The starting design is an antibody Fv against a clostridial holo-[acyl-carrier-protein] synthase.

Target sequence: MRILNGIDIIRISRIKNIIEKFGDKFINRVFLPNEIKYCESRGNKAIHYAVRIAAKEAVAKALGTGISKDISWKDIEVVNNDTGKPEVILHNEAKNVLKRMGGYDVSLSLSHEGNNAVAQVIILIKS

Starting heavy and light chains: VH: QVQLQESGPGLVAPSQSLSITCTVSGFSLTNYRVNWVRQPPGKGLEWLGMIWTGGSTDYNSALKSRLSISKDNSKSQVFLKMNSLHTDDTARYYCARRETFGTDYWGQGTTLTVSS VL: DIVLTQSPASLSASVGETVTITCRASGNIDFELAWYQQKQGKSPQLLVYYAAVLADGVPSRFSGSGSGTQYSLKINSLQPEDFGSYYCQHYVLESSTFGGGTKLEIK

Predicted structure:
């Protein structure tokens, strides 16, 4: 059994500035509909978008591929379960990479403080 | 107050190894990624690699076999090591603070000359 | 890997003129591009991130634009302090690359 991890921290103000400049053009390129619905339902939506960008980057790093070539922003979805806990759904090549490495559980933690948004992911690998 | 400062050997013979230390202040290495970038005399910028907040690394694919980046969070230091130096590795070497969408603070750089 | 081609490689202009520098990517980079200014003998400084957002403290005479594979940096009403070299950079998690640079000289 192996553990892989990823962690990323980003500045919330940068996400706010991008959203102010690009609006839906940025939002629709990076986020899936359910992510947008959740973030737009929250006060201070920039925080919720920022932690999701941090989460997507942290997952991509834990998978060892990064975002750009094989895994896009939309291949990594952050959802909230019935208790409000954030979880990860992987799509397309991100899902395939997880299967090929023997990954069977993905745990996500999100937080923010001041101008920082942080995400940490842990992946359990069989064998 | 954000500062990065590179410190290196200045002159190194071919086939030897390079070690450069980047000392940072005004921010924590647990909160920001750090890039390494070099610039040969009279030429443009070349990205070498990056160390993530959690310590994972990415490298320029052309140089990957010769590069190693590490850090010590408690000392606020990032380290670049490059093996098997060539005269073509003569350049000014920068460390720079990386955000998701760009590199916002740069060190002054340190010059490496690779010469017999 | 994405290759960035900057043009022109060098440009002469007078104070008060407006200039445009371009950066062409070999593949779609979807605004994940930054612009840097490097004055002679100095370190690069961030001007623009995410193709079009000005970094803190950058004068409004600078603007970035573009989409897909074509991006531009525009400098309105050049000032003496604007002369130097300009670089575009494409950035992603696993790699990064710079354009070849544009040297902006006083005429």
């Amino acid at each position: 059994m192996r553990i892989l991890n990823g962690i990323d921290i980003i500045r919330i103000s940068r996400i706010k500035n991008i959203i102010e400049k690009f609006g839906d053009k940025f939002i629709n390129r990076v986020f899936l509909p359910n992510e947008i619905k959740y973030c737009e339902s929250r006060g201070n939506k920039a925080i919720h978008y920022a932690v999701r960008i941090a989460a997507k980057e942290a997952v991509a790093k834990a998978l060892g591929t990064g975002i750009s070539k094989d895994i896009s922003w939309k291949d990594i979805e952050v959802v909230n379960n019935d208790t409000g806990k954030p979880e990860v759904i992987l799509h397309n090549e991100a899902k395939n990479v997880l299967k090929r490495m023997g990954g069977y559980d993905v745990s996500l933690s999100l937080s923010h403080e001041g101008n920082n948004a942080v995400a940490q992911v842990i992946i359990l690998i069989k064998s | 107050q954000v500062q990065l400062q590179e410190s290196g050997p200045g002159l190194v013979a071919p086939s030897q190894s390079l070690s450069i230390t980047c000392t940072v202040s005004g921010f924590s290495l647990t909160n920001y990624r750090v890039n390494w970038v070099r610039q040969p005399p009279g030429k443009g910028l070349e990205w070498l690699g990056m160390i993530w907040t959690g310590g994972s690394t990415d490298y320029n694919s052309a140089l990957k076999s010769r590069l190693s980046i590490s850090k010590d969070n408690s000392k606020s230091q990032v380290f670049l090591k490059m093996n098997s130096l060539h005269t073509d590795d003569t350049a000014r070497y920068y460390c720079a603070r990386r955000e998701t969408f760009g590199t916002d603070y740069w060190g002054q750089g340190t010059t490496l000359t690779v010469s017999s | 890997d994405i290759v960035l081609t900057q043009s022109p490689a060098s440009l002469s202009a007078s104070v008060g003129e407006t200039v445009t520098i371009t950066c062409r990517a070999s593949g779609n980079i979807d605004f994940e591009l930054a612009w840097y200014q490097q004055k002679q003998g100095k370190s690069p400084q961030l001007l623009v991130y995410y193709a079009a957002v000005l970094a803190d403290g950058v004068p409004s005479r600078f603007s970035g634009s573009g989409s897909g594979t074509q991006y531009s940096l525009k400098i309105n009403s050049l000032q003496p302090e604007d002369f130097g070299s300009y670089y575009c950079q494409h950035y992603v998690l696993e790699s990064s690359t710079f354009g070849g640079g544009t040297k902006l000289e006083i005429k």

Residues are numbered sequentially along each chain, and those not marked heavy or light belong to the target. All structures and binding effects here come from computation, not experiment.

The heavy chain covers a largely charged surface. Heavy R33 forms salt bridges with D8 and E57, heavy D58 with K61, and heavy D104 with R14. The light chain lies across a greasier helical patch, where light Y50 rests on I18, F22 and F26, while its third loop reaches toward G66 and I67. Each variant is compared with the template, the best design so far.

## Light L93->A / E94->I

Light L93 lies against E57, G66 and I67, and light E94 only grazes the loop from T65 to K69. The variant is a better predicted binder and becomes the template. Light A93 forms a backbone-to-backbone hydrogen bond with I67, while light I94 brushes G64 and T65. A smaller side chain may let the backbones meet, though either change could supply the gain.

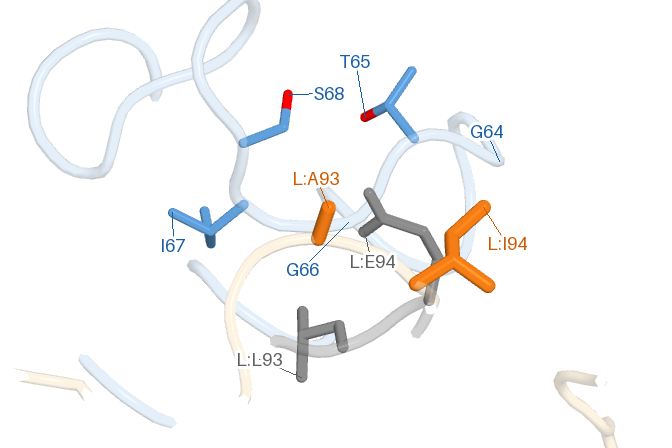
Light L93->A / E94->I beside target G64 to S68, with old side chains gray, new ones orange and target residues blue. Dashes in these pictures mark polar contacts in a single prediction; a bond that most other predictions lack is treated as absent in the text.

## Heavy W52->L / light A52->S

Heavy W52 sits against D8 and K61, and light A52 against F22. Together the changes are expected to hurt badly. No reliable pose emerges, so there are no new contacts to read. One change removes a broad ring and the other puts a hydroxyl at a hydrophobic contact, and this variant cannot separate their effects.

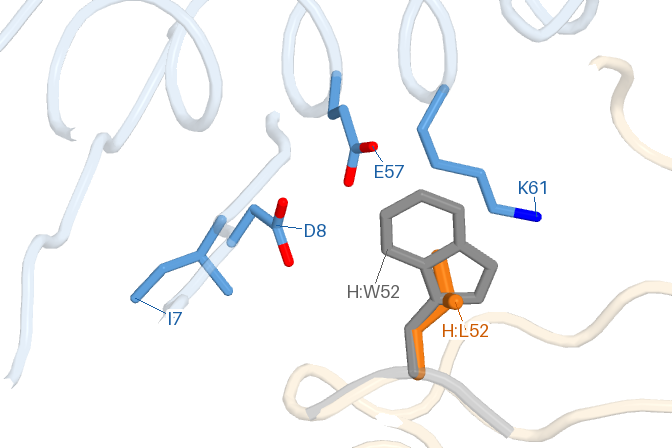
Heavy W52->L with target I7, D8, E57 and K61.

## Heavy N31->I / light V92->L

In the template, heavy N31 has a backbone hydrogen bond to R11, and light V92 skims I67 and S68. This pair gives a poorer predicted binder. Heavy I31 settles on I9, and light L92 hardly reaches I67. Elsewhere, heavy Y32 leaves R11 for I9 and heavy D58 loses its salt bridge to K61, losses that may outweigh the added hydrophobic contact.

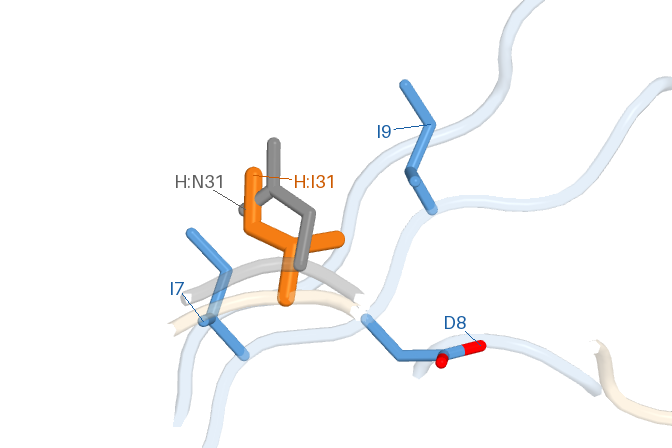
Heavy N31->I with target I7, D8 and I9.

## Heavy T100->I

Heavy T100, in the third heavy loop, makes a backbone hydrogen bond to R14. The change is expected to help, and it is carried forward. Heavy I100 keeps that bond and also nestles against I10, R14 and E57. Isoleucine branches at the beta carbon as threonine does, so it probably preserves the loop's shape while filling more of a partly hydrophobic hollow.

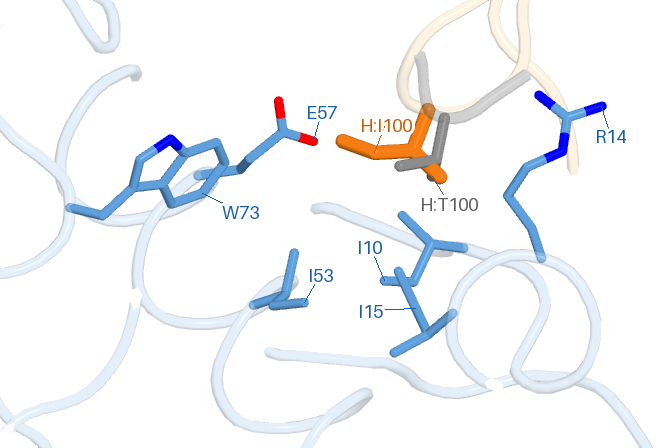
Heavy T100->I among target I10, R14, I15, I53, E57 and W73.

## Heavy Y32->Q

The ring of heavy Y32 rests on R11. With glutamine there, the design is a much poorer predicted binder, and it has no dependable pose. An aromatic face suits the flat, positive guanidinium group of arginine, and a flexible amide is probably a weak substitute.

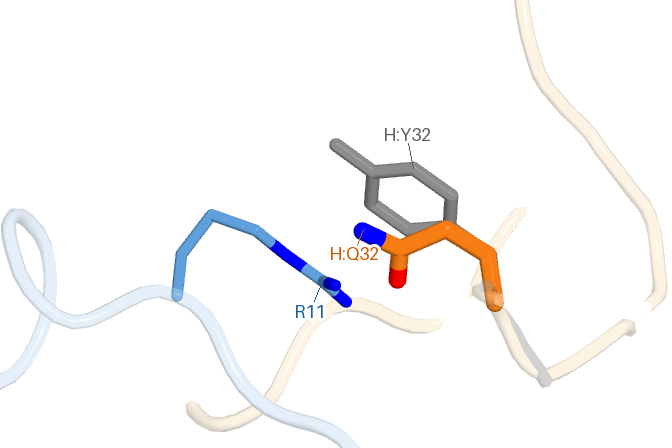
Heavy Y32->Q next to target R11.

## Light D30->G / E32->K

Light D30 is at the edge of contact with R29, while light E32 lies against W73 and hydrogen-bonds to it. Replacing both acids is expected to hurt severely. The antibody adopts a different pose, with light K32 in a salt bridge to D105 and light G30 just reaching E87. Making this loop more positive may disfavor its place near R29, and a salt bridge in another pose evidently does not compensate.

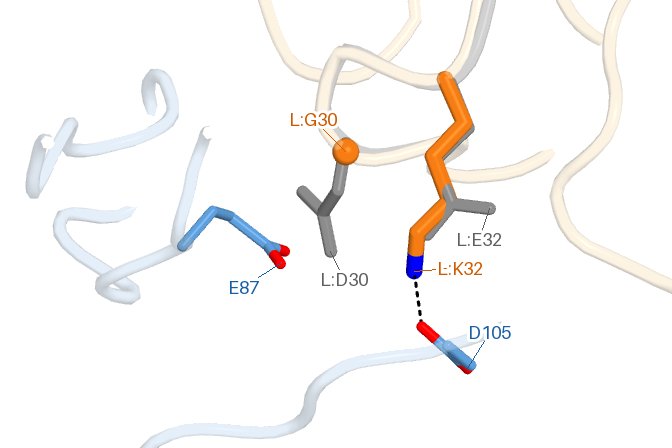
Light D30->G / E32->K with target E87 and D105.

## Heavy W52->L

Here the tryptophan against D8 and K61 is replaced alone, with light A52 intact. The result is a far poorer predicted binder, again without a trustworthy pose. This change could therefore explain the earlier paired result by itself. Leucine is hydrophobic too, so what counts is probably the broad, flat indole, which can lie along a lysine side chain.

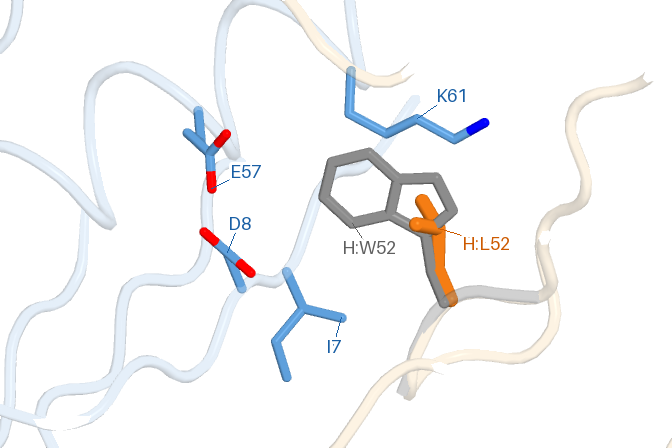
Heavy W52->L beside target I7, D8, E57 and K61.

## Heavy T57->P / G102->S

Heavy T57 hydrogen-bonds to K61 through its backbone, and heavy G102 has only glancing contact with R14. These changes are expected to help, and both enter the template. Heavy P57 keeps the backbone bond, heavy S102 adds a hydrogen bond to R14, and heavy S56 gains one to K61, although heavy I100 loses its backbone bond to R14. Proline may steady its loop while serine supplies a polar partner, but neither is tested alone.

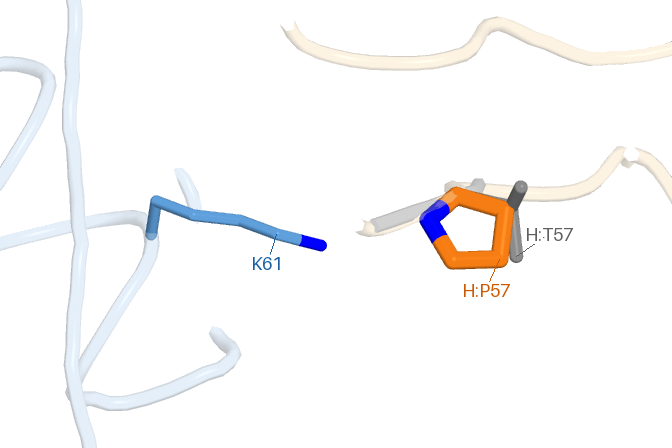
Heavy T57->P next to target K61.

## Heavy W52->D / light Y50->F

Heavy W52 contacts D8 and K61, and light Y50 covers I18, F22 and F26. The variant is a much poorer predicted binder, and no convincing pose is found. Aspartate might pair with K61, but it gives up the ring and brings negative charge near D8. Since losing this tryptophan is already costly, little can be concluded about the hydroxyl of light Y50.

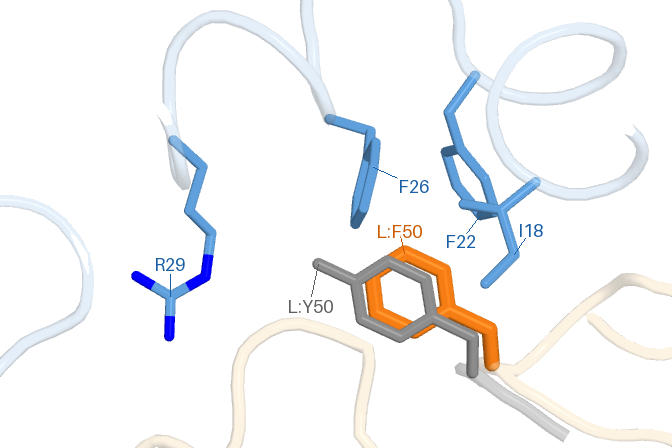
Light Y50->F with target I18, F22, F26 and R29.

## Heavy Y32->A

The tyrosine lying on R11 is now cut back to a methyl group. This is expected to hurt. Heavy A32 scarcely reaches R11, heavy W52 slips off D8, and heavy S56 loses its bond to K61. Loss of the ring is again the likely cause, though the contacts do not explain why alanine costs less than glutamine.

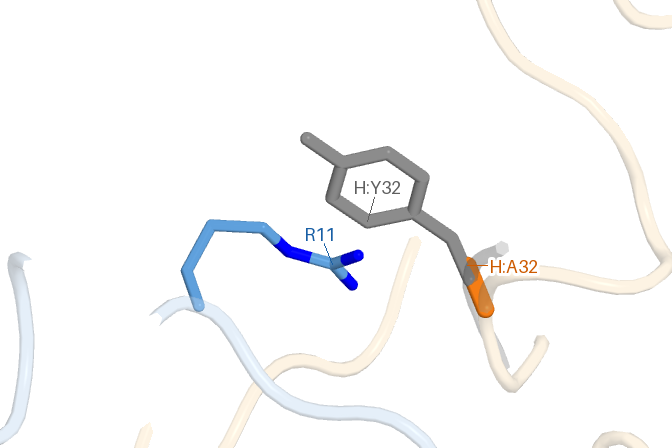
Heavy Y32->A next to target R11.

## Heavy E99->S

Heavy E99 lies against R11 and R14, forming both a salt bridge with R11 and a hydrogen bond to its backbone. Serine makes this a far poorer predicted binder. Heavy S99 only brushes R14, and again heavy W52 leaves D8 and heavy S56 releases K61. Serine seems to lack both the reach and the charge that these arginines favor.

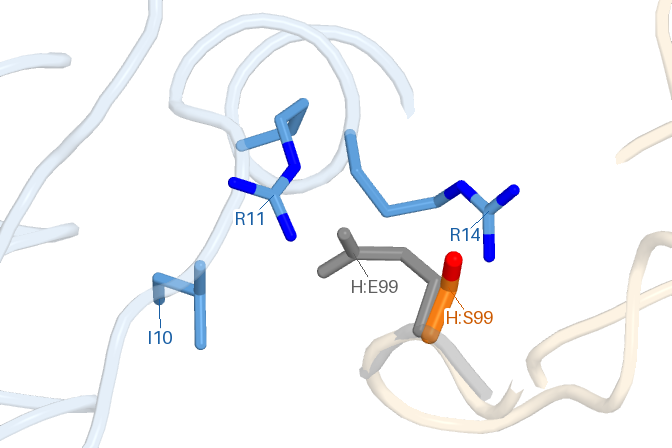
Heavy E99->S with target I10, R11 and R14.

## Heavy E99->H / light D30->E

Both original acids form salt bridges in the current template, heavy E99 with R11 and light D30 with R29. The combination is expected to hurt greatly. Light E30 keeps its bridge. Heavy H99 keeps the packing and the bond to the backbone of R11 but loses the bridge, and positive heavy R97 now sits close to R11. Taken with the serine result, this suggests that negative charge at heavy 99 matters, although the light change may contribute.

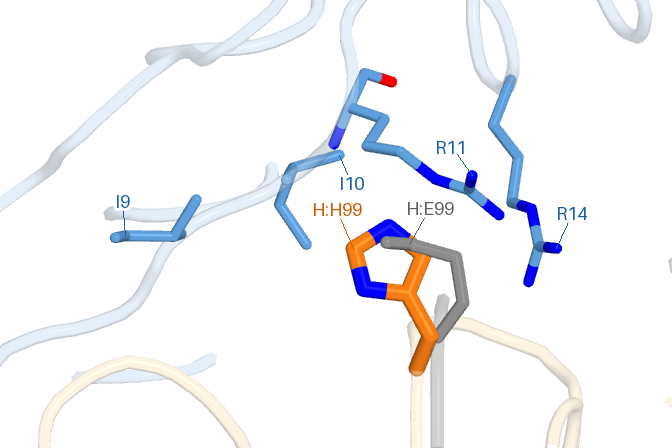
Heavy E99->H with target I9, I10, R11 and R14.

## Light D30->L / E32->I

Light D30 pairs with R29, and light E32 both touches and hydrogen-bonds to W73. With two hydrophobic residues instead, the design is a poorer predicted binder. Light L30 moves to S68, and light I32 stays against W73 without the hydrogen bond. Light I94 picks up contact with G64, but nonpolar packing apparently does not repay the lost polar interactions.

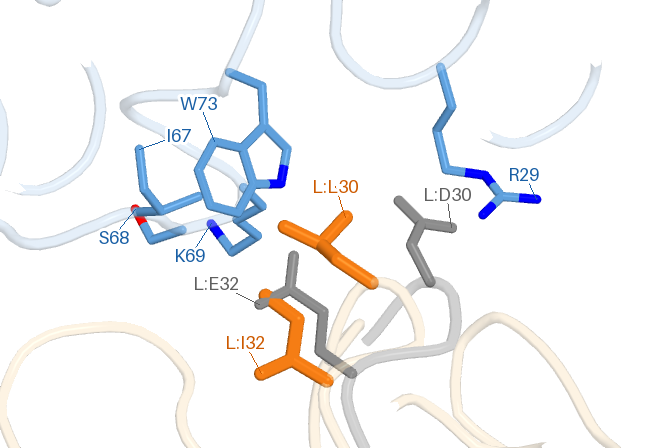
Light D30->L / E32->I with target R29, I67, S68, K69 and W73.

## Heavy T53->D

Heavy T53 makes only faint contact with I7 and I9. An aspartate here is expected to hurt. Heavy D53 gains a hydrogen bond to the backbone of I9 but sits close to D8, and heavy S56 loses its bond to K61. Repulsion between the two acids probably costs more than the new bond returns.

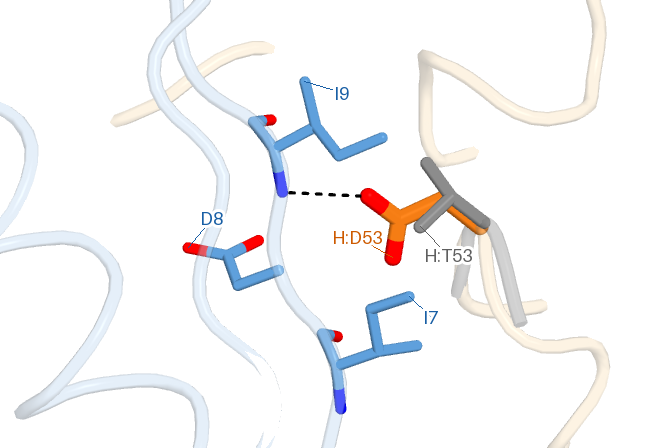
Heavy T53->D beside target I7, D8 and I9.

## Heavy Y32->G / I100->L

Heavy Y32 leans on R11, while heavy I100 fits among I10, R14, I15 and E57. A much poorer predicted binder results. Heavy G32 has no stable contact with the target, and heavy E99 loses its bond to the backbone of R11. Heavy L100 keeps I10 and I15 but trades R14 and E57 for I53. The missing ring probably accounts for some of the drop, leaving the leucine's share unknown.

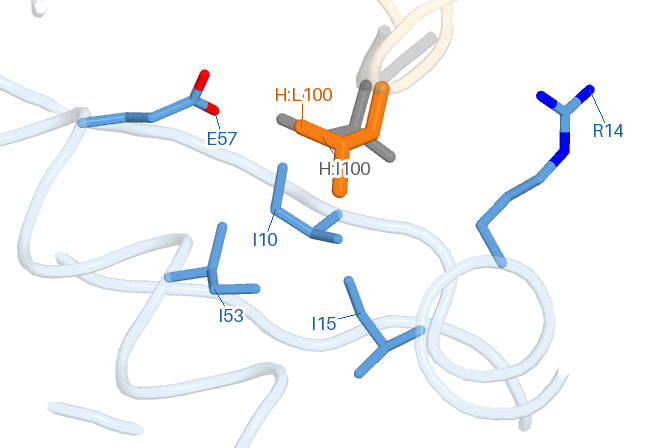
Heavy I100->L among target I10, R14, I15, I53 and E57.

## Heavy Y32->W / T53->Q

Heavy Y32 sits on R11, and heavy T53 lies just within reach of I7 and I9. Predicted binding is about unchanged, so the template stays. Heavy W32 maintains the contact with R11, consistent with a preference for an aromatic ring. Heavy Q53 rests on I9 and bonds to its backbone without bringing a charge near D8. Both changes may be tolerated, or their effects may cancel.

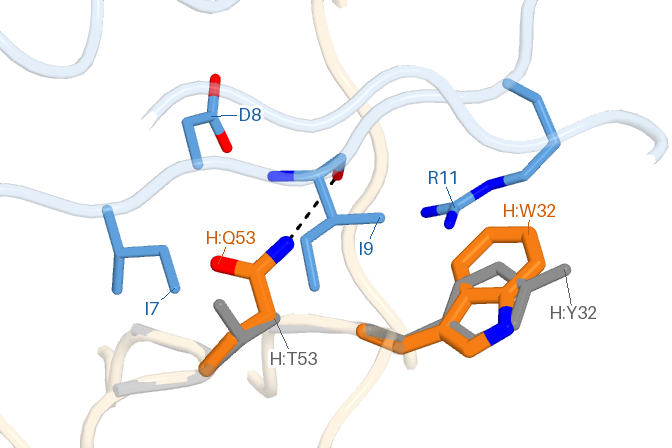
Heavy Y32->W / T53->Q with target I7, D8, I9 and R11.

## What the target wants

The best design carries heavy T57->P / T100->I / G102->S and light L93->A / E94->I. It is a far better predicted binder than the start, with a confidently modelled interface.

Final heavy and light chains: VH: QVQLQESGPGLVAPSQSLSITCTVSGFSLTNYRVNWVRQPPGKGLEWLGMIWTGGSPDYNSALKSRLSISKDNSKSQVFLKMNSLHTDDTARYYCARREIFSTDYWGQGTTLTVSS VL: DIVLTQSPASLSASVGETVTITCRASGNIDFELAWYQQKQGKSPQLLVYYAAVLADGVPSRFSGSGSGTQYSLKINSLQPEDFGSYYCQHYVAISSTFGGGTKLEIK

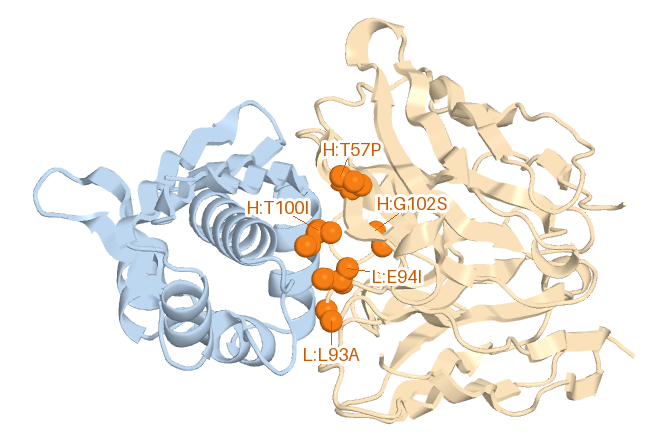
The final complex, with the target pale blue, the binder pale orange and side chains that differ from the start as orange spheres.

The predictions favor aromatic rings and acids against the target's basic residues. The clearest cases are tryptophan at heavy 52 against D8 and K61, an aromatic at heavy 32 on R11, and glutamate at heavy 99 bridging to that same arginine. In the neighboring hollow by I10 and I15, isoleucine is preferred to threonine at heavy 100.

Evidence from paired changes is less certain. It favors acids at light 30 and 32, facing R29 and W73, alanine and isoleucine at light 93 and 94 along the loop from G64 to I67, and proline at heavy 57 together with serine at heavy 102. The salt bridges of heavy R33, D58 and D104 and the hydrophobic cover over I18, F22 and F26 persist in the final model, but are never tested in isolation.

The predictions disfavor removing the rings at heavy 32 and 52, neutralizing heavy 99, placing an acid at heavy 53 beside D8, and replacing the two light-chain acids with hydrophobic residues or with glycine and lysine. On this target, a new contact seldom appears to be worth an established charge pair.